# Reshaping a nanobody against RuvC

The target is RuvC from Candidatus Wolfebacteria, a nuclease of the family that resolves Holliday junctions. The site is a patch where β-strands lie beside a helix.

Target sequence: MKILGIDPGTTRAGYGIIESQGNSITLLDSGLLSVTAKETAQRLVELANSYRELLRKTNPELVAFEKLFFAKNVKTGMDVAQARGVLLLVTAEAGIPFLELSPSEIKLHIAGNGSADKQAVATMVKRITGLKIITGPDDVTDAIAIAIVGANYRKFSV

Starting nanobody (VHH): EVQLLESGGGEVQPGGSLRLSCAASGFTFSERAMSWYRQAPGKQREWVSTITIAGGTFYAESVKGRFTISRDNAKNTLYLQMSSLRAEDTAVYYCAATGPDDGGSSLGLEGSMAYWGQGTLVTVKP

The predicted pose of the binder on its target:
């Protein structure tokens, strides 16, 4: 089963694509969907185009997103919500089912503690996937974690 | 200087096989995702296959099950094993690599590929 995890941000979205078969998790790809335009609408167009191509090339069976709960900065929270909305729209247009996961669910499942820090999550992602190094910023690691948790939730629904 | 040099193209009968190679230099090969693209006469260049840094392999639907992408990081070489070749596989085949500042995105738009080879011609005879 191929699962895509997405961690949207203001100027980029981290993604991780895993293969889950039985109890085995294999990382297939990870990286960033980055945008360069300064205008909000054009940034969203760039994101949509890049994400659409990613879905076309990978054809995942499930997409997992993190729920948006903490918008301490109203402008930052609104920008992330816009990016997330575009990703959800494109996912729905492709006909791919999706799950939304809380930050505490992800931390609890990955690290055994709903309040686990980023380093604990990164360590467990490396162990679960067998990777020594994850290239890129924390957004990439978080997206891989989202995909892993999404895979486990899907096993009980199917 | 970054160089990508394709080889292994040639003429082949329908149903035949070819192995393309791409020798890479001027960058850290194991830290880049590598792709094959192709361009038939009078058509737009199209994506064929990608092998990611993580070792994941992805294929265009038109070649899935017939083509196998692989890499040898010790030799800085990318491969495309082509089998069950058809007339529609006739094209110039290009090796491509992601750029140094690409956060590892190997599966984005064609424009995200920073380095391209000059191509090798594959002709499947009628």
């Amino acid at each position: 089963m191929k699962i895509l995890g997405i961690d949207p941000g203001t100027t980029r979205a981290g993604y991780g694509i895993i293969e889950s078969q039985g109890n085995s998790i294999t990382l297939l790809d990870s990286g960033l969907l980055s945008v360069t335009a300064k205008e909000t609408a054009q940034r969203l167009v760039e994101l949509a185009n890049s994400y659409r191509e990613l879905l076309r090339k990978t054809n995942p069976e499930l997409v997992a997103f993190e729920k948006l709960f903490f918008a301490k900065n109203v402008k930052t929270g609104m920008d992330v919500a816009q990016a997330r909305g575009v990703l959800l729209l494109v996912t729905a247009e492709a006909g791919i089912p999706f799950l939304e996961l809380s930050p505490s669910e992800i931390k609890l499942h990955i690290a055994g503690n709903g309040s686990a820090d980023k380093q604990a999550v990164a360590t467990m992602v490396k162990r679960i996937t067998g990777l020594k190094i994850i290239t890129g910023p924390d957004d990439v690691t978080d997206a891989i974690a989202i995909a892993i948790v999404g895979a486990n939730y899907r096993k009980f629904s199917v | 200087e970054v160089q990508l040099l394709e080889s292994g193209g040639g003429e082949v009968q329908p149903g035949g096989s070819l192995r393309l190679s791409c020798a890479a230099s001027g960058f850290t090969f194991s830290e880049r995702a590598m792709s094959w693209y192709r361009q038939a006469p009078g058509k737009q260049r199209e994506w064929v296959s990608t092998i990611t840094i993580a070792g994941g392999t992805f294929y265009a639907e038109s070649v899935k099950g017939r083509f196998t992408i692989s890499r040898d990081n010790a030799k800085n070489t990318l491969y495309l094993q082509m089998s069950s070749l058809r007339a529609e596989d006739t094209a110039v085949y290009y090796c491509a690599a992601t750029g140094p500042d690409d956060g590892g995105s190997s599966l984005g738009l064609e424009g995200s590929m920073a380095y391209w080879g000059q191509g090798t011609l594959v002709t499947v005879k009628p």

All structures and binding outcomes here are computed, not measured. Numbering runs sequentially along each chain rather than following an antibody scheme.

In the starting model, the binder's CDR2 lies along the target strand carrying Leu27, Leu28 and Asp29. CDR3 reaches the target helix at Glu53, Leu54 and Lys57, and the binder's framework Trp47 also rests against that lysine. Each mutant is built on the best design so far, the incumbent, and every replacement is in the binder.

## 1. Leu107 to Tyr

Leu107, in CDR3, nestles against target Asp29, Leu54 and Lys57. Predicted binding deteriorates sharply after its replacement with Tyr. No reliable pose emerges, perhaps because a long, polar-tipped ring cannot fit between strand and helix.

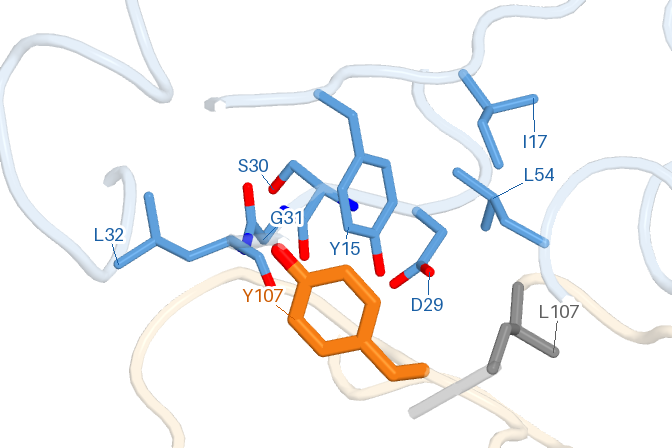
Leu107 to Tyr laid onto the earlier pose, with the old side chain gray, the new one orange and target residues including Asp29 and Leu54 blue. Throughout, dashed lines are the polar contacts of just the one model drawn; some don't hold up in repeat predictions, and the text doesn't count them.

## 2. Gly56 to Asn, Gly104 to Ala

Gly56 in CDR2 shares a backbone hydrogen bond with target Leu28, while Gly104 in CDR3 grazes target Tyr15, Ser30 and Gly31. Modelled binding falls far below the incumbent's. The mutant cannot be placed with confidence. Asn may disturb the backbone pairing, but either replacement could be responsible.

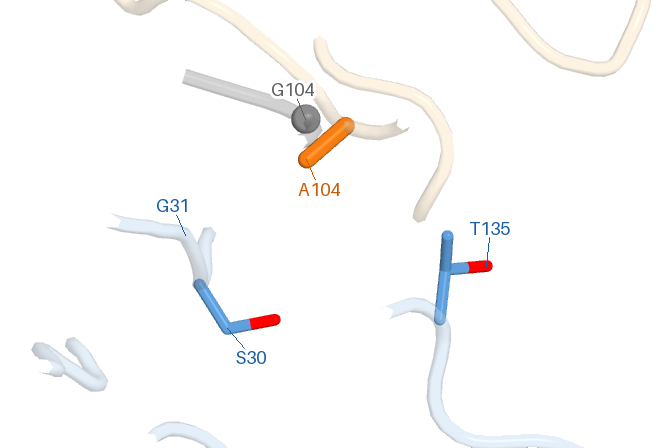
Gly104 to Ala overlaid on the earlier pose, near target Ser30, Gly31 and Thr135.

## 3. Phe29 to Val, Ile53 to Arg

Neither Phe29 in CDR1 nor Ile53 in CDR2 touches the target consistently. Following these replacements, the target is expected to be bound better, and this mutant becomes the incumbent.

Val29 makes no steady contact, Arg53 brushes target Ser30 and Thr135, and binder Ser105 settles against target Tyr15. Arginine's reach may help, though the two replacements are not tested separately.

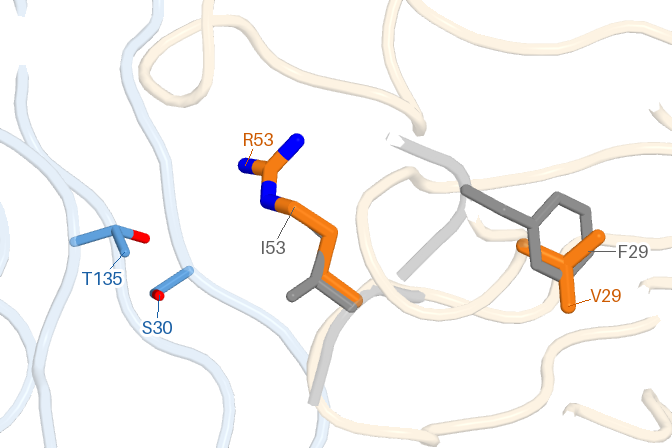
Ile53 to Arg and Phe29 to Val, with target Ser30 and Thr135.

## 4. Leu107 to Tyr

The new incumbent retains Leu107, which started out against target Asp29, Leu54 and Lys57. With Tyr there, the binder is predicted to grip far worse. It finds no convincing pose, and the same result in two backgrounds suggests a local problem of fit.

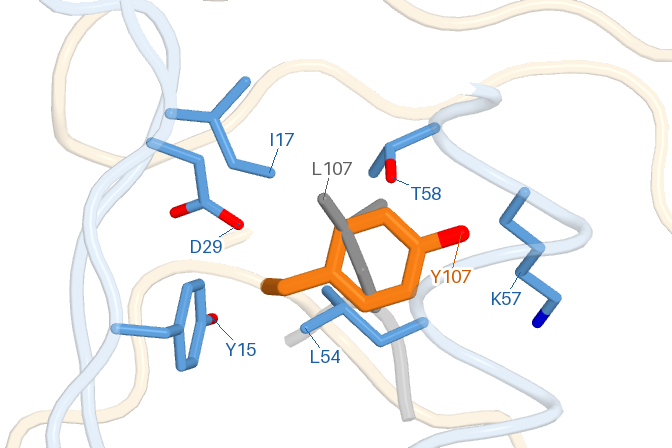
Leu107 to Tyr among target Asp29, Leu54, Lys57 and Thr58.

## 5. Phe58 to Val, Gly103 to Leu

Phe58 in CDR2 lies against target Lys2, Ile17, Leu28 and Thr58, and Gly103 in CDR3 pairs its backbone with target Leu32. Computed binding under these replacements is severely impaired. No dependable pose remains. Valine probably cannot cover the ring's footprint, although Leu103 may also contribute.

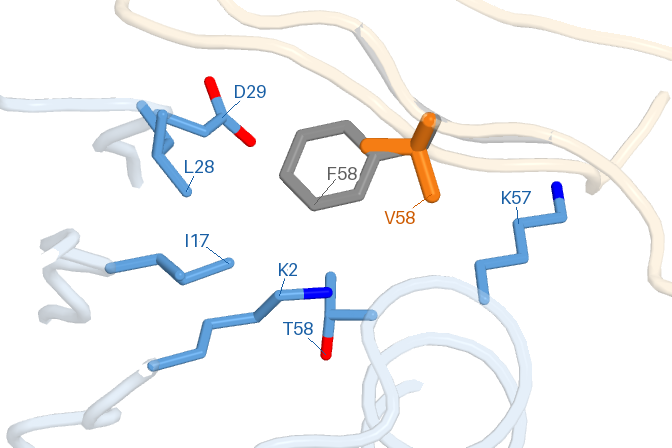
Phe58 to Val superimposed on the earlier pose, near target Ile17, Leu28 and Thr58.

## 6. Ser106 to Lys, Leu109 to Asn

In CDR3, Ser106 lightly contacts target Tyr15 and Asp29, and Leu109 leans on target Glu53. Introduced into the incumbent, the pair produces a large predicted loss in binding. The pose is unresolved, so crowding by lysine and loss of leucine's nonpolar surface are only possibilities.

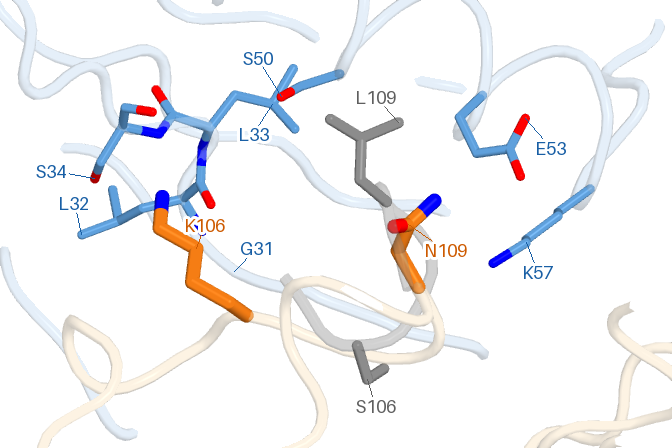
Ser106 to Lys and Leu109 to Asn on the earlier pose, with target Leu32, Ser50 and Glu53.

## 7. Gly56 to Leu, Gly103 to Asp

These glycines hydrogen-bond to the backbones of target Leu28 and Leu32, respectively. Modelled binding deteriorates greatly after their replacement. No trustworthy complex forms. Both mutants that alter Gly56 fare badly, hinting that it leaves little room for a side chain, but neither isolates it.

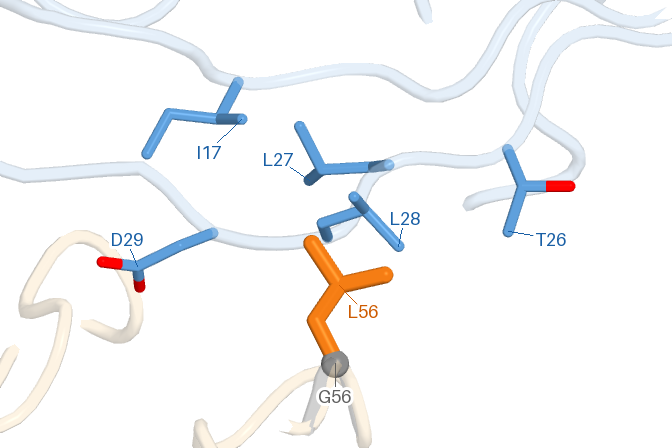
Gly56 to Leu laid onto the earlier pose, beside target Leu27, Leu28 and Asp29.

## 8. Gly104 to Arg, Gly111 to Ser

Within CDR3, Gly104 now skims target Leu32, and Gly111 has no lasting contact. Predicted binding improves over the incumbent, so both replacements are carried forward. Arg104 still only skims target Leu32 and Ser111 gains no steady partner, so the contacts do not explain the gain.

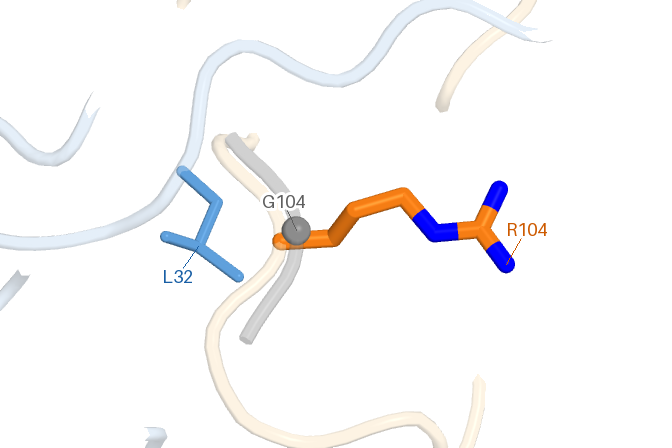
Gly104 to Arg beside target Leu32.

## 9. Phe58 to Leu

Phe58 covers target Ile17, Leu28 and Thr58. Following its replacement with Leu, the target is expected to be bound far worse than by the incumbent. The binder has no reliable placement. Since leucine is also hydrophobic, the patch seems to need the ring's size or flat shape.

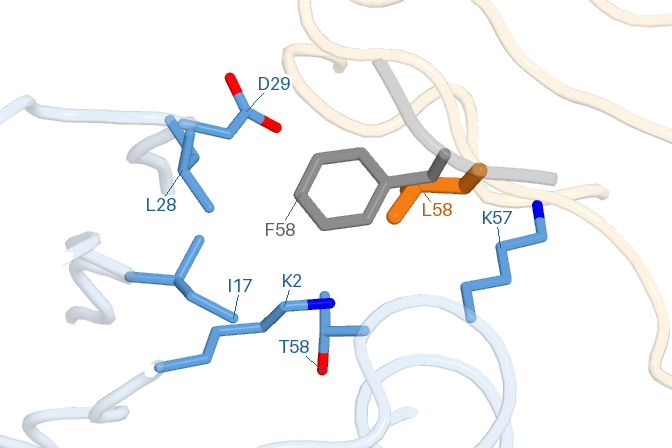
Phe58 to Leu with target Lys2, Ile17, Leu28 and Thr58.

## 10. Ala54 to Gly

Ala54 in CDR2 rests on target Leu27. With Gly there, the modelled grip is much weaker.

That contact disappears, along with the backbone hydrogen bond between binder Gly56 and target Leu28. The methyl group probably supplies packing while also restraining the loop, which glycine would leave more flexible.

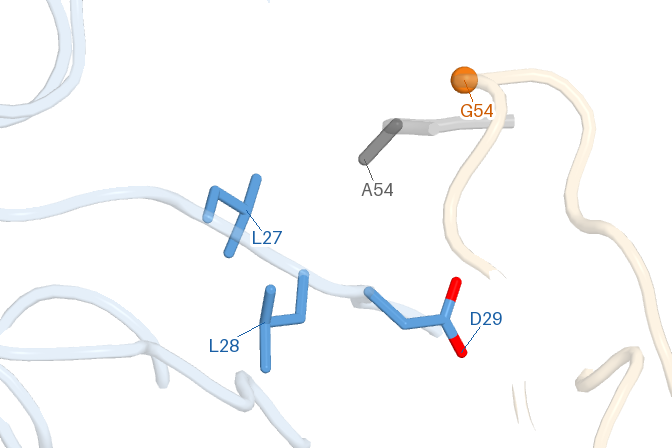
Ala54 to Gly alongside target Leu27, Leu28 and Asp29.

## 11. Leu109 to Phe

Leu109 now makes only glancing contact with target Asn49, Ser50 and Glu53. Computed binding is improved with Phe, and this mutant becomes the incumbent.

The ring presses against target Leu33 and Ser50, bridging strand and helix. Binder Arg104 gains a hydrogen bond to the backbone of target Ser34 and a salt bridge with target Glu46. The backbone hydrogen bond to target Lys57 passes from binder Gly108 to Leu107, which stops packing against target Asp29. The larger side chain plausibly seats the whole loop better.

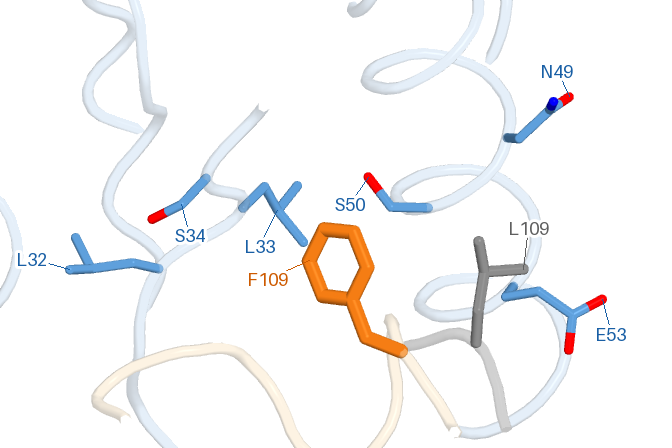
Leu109 to Phe among target Leu33, Ser34, Ser50 and Glu53.

## 12. Leu107 to Val

Leu107 contacts target Leu54 and Lys57, with its backbone bonded to the lysine. Introduced into the incumbent, Val produces a large loss in predicted binding.

The pose shifts, Val107 merely brushes target Asp29, Lys57 and Thr58, and binder Arg104 loses its hydrogen bond and salt bridge. Valine appears too short for a space where tyrosine seems too large.

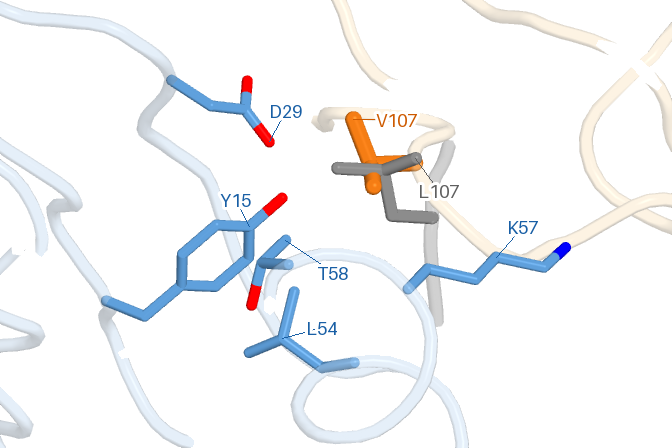
Leu107 to Val with target Asp29, Leu54, Lys57 and Thr58.

## 13. Phe58 to Leu, Arg104 to Tyr

Phe58 sits on target Leu28 and Thr58, while Arg104 engages target Ser34 and Glu46. Modelled binding deteriorates steeply after these replacements. No clear pose survives. Tyrosine cannot keep the salt bridge, but Leu58 is already damaging alone, so the cost of Tyr104 is unknown.

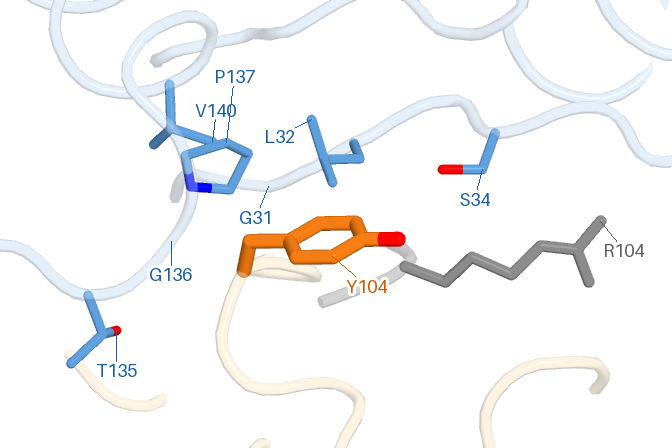
Arg104 to Tyr overlaid on the earlier pose, near target Leu32, Ser34 and Thr135.

## 14. Arg53 to Tyr, Gly103 to Val

Arg53 hydrogen-bonds to target Thr135, and Gly103 pairs with the backbone of target Leu32. Predicted binding holds about steady, and the incumbent stays.

Tyr53 hydrogen-bonds to target Ser30 and rests on Thr135. Val103 keeps the backbone bond and adds packing against target Leu32, Thr135 and Gly136, while binder Phe109 gains contact with target Ser34. However, binder Arg104 loses its links to target Ser34 and Glu46, so gains and losses may cancel.

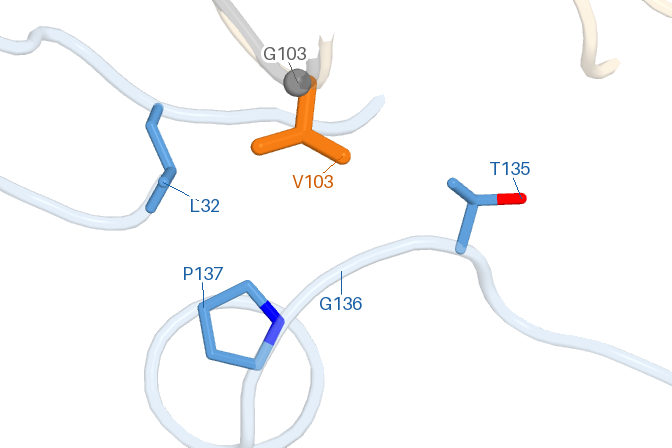
Gly103 to Val beside target Leu32, Thr135, Gly136 and Pro137.

## 15. Phe58 to Leu

In the incumbent, Phe58 lies over target Leu28 and Thr58. Following its replacement with Leu, the target is expected to be bound much less well. The pose is again uncertain, suggesting that the reseated CDR3 cannot make up for the missing ring.

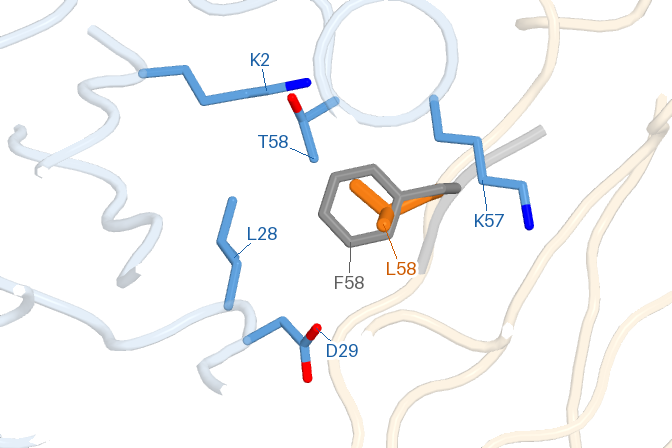
Phe58 to Leu near target Lys2, Leu28 and Thr58.

## What this target wants

The best design is mutant 11, which carries Phe29 to Val, Ile53 to Arg, Gly104 to Arg, Leu109 to Phe and Gly111 to Ser. Its predicted binding is far better than the starting design's, and its interface is modelled with confidence.

Final sequence: EVQLLESGGGEVQPGGSLRLSCAASGFTVSERAMSWYRQAPGKQREWVSTITRAGGTFYAESVKGRFTISRDNAKNTLYLQMSSLRAEDTAVYYCAATGPDDGRSSLGFESSMAYWGQGTLVTVKP

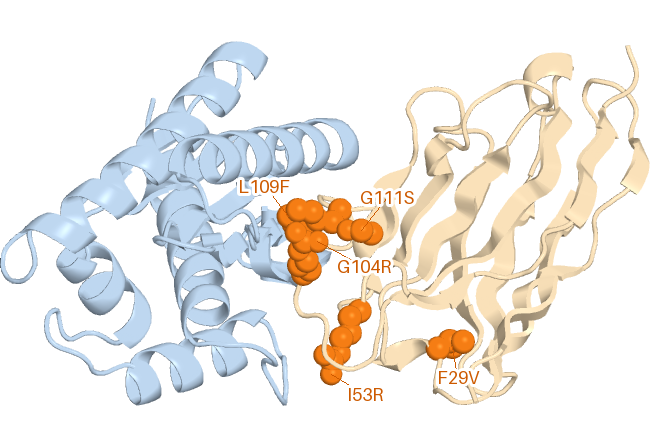
The whole final complex, with the target pale blue, the binder pale orange and side chains that differ from the start as orange spheres.

The predictions favor a binder that pairs its backbone with the target's strands, through Gly56 to target Leu28 and through Gly103 and Ser105 to target Leu32. Closely fitted nonpolar side chains surround those bonds: a methyl at binder position 54 for target Leu27, an aromatic ring at 58 for Leu28 and Thr58, leucine at 107 for Leu54 and Lys57, and phenylalanine at 109 for Leu33 and Ser50. Binder Trp47 and Thr52 also make contacts but are never varied.

Arginine at binder position 104 suits target Glu46 and Ser34, while positions 53 and 103 show some latitude, accepting Tyr and Val together. The predictions argue against trimming Ala54, swapping Phe58 for a smaller aliphatic residue, or exchanging Leu107 for Val or Tyr. Less certainly, they also discourage adding a side chain at Gly56 or combining Lys106 with Asn109.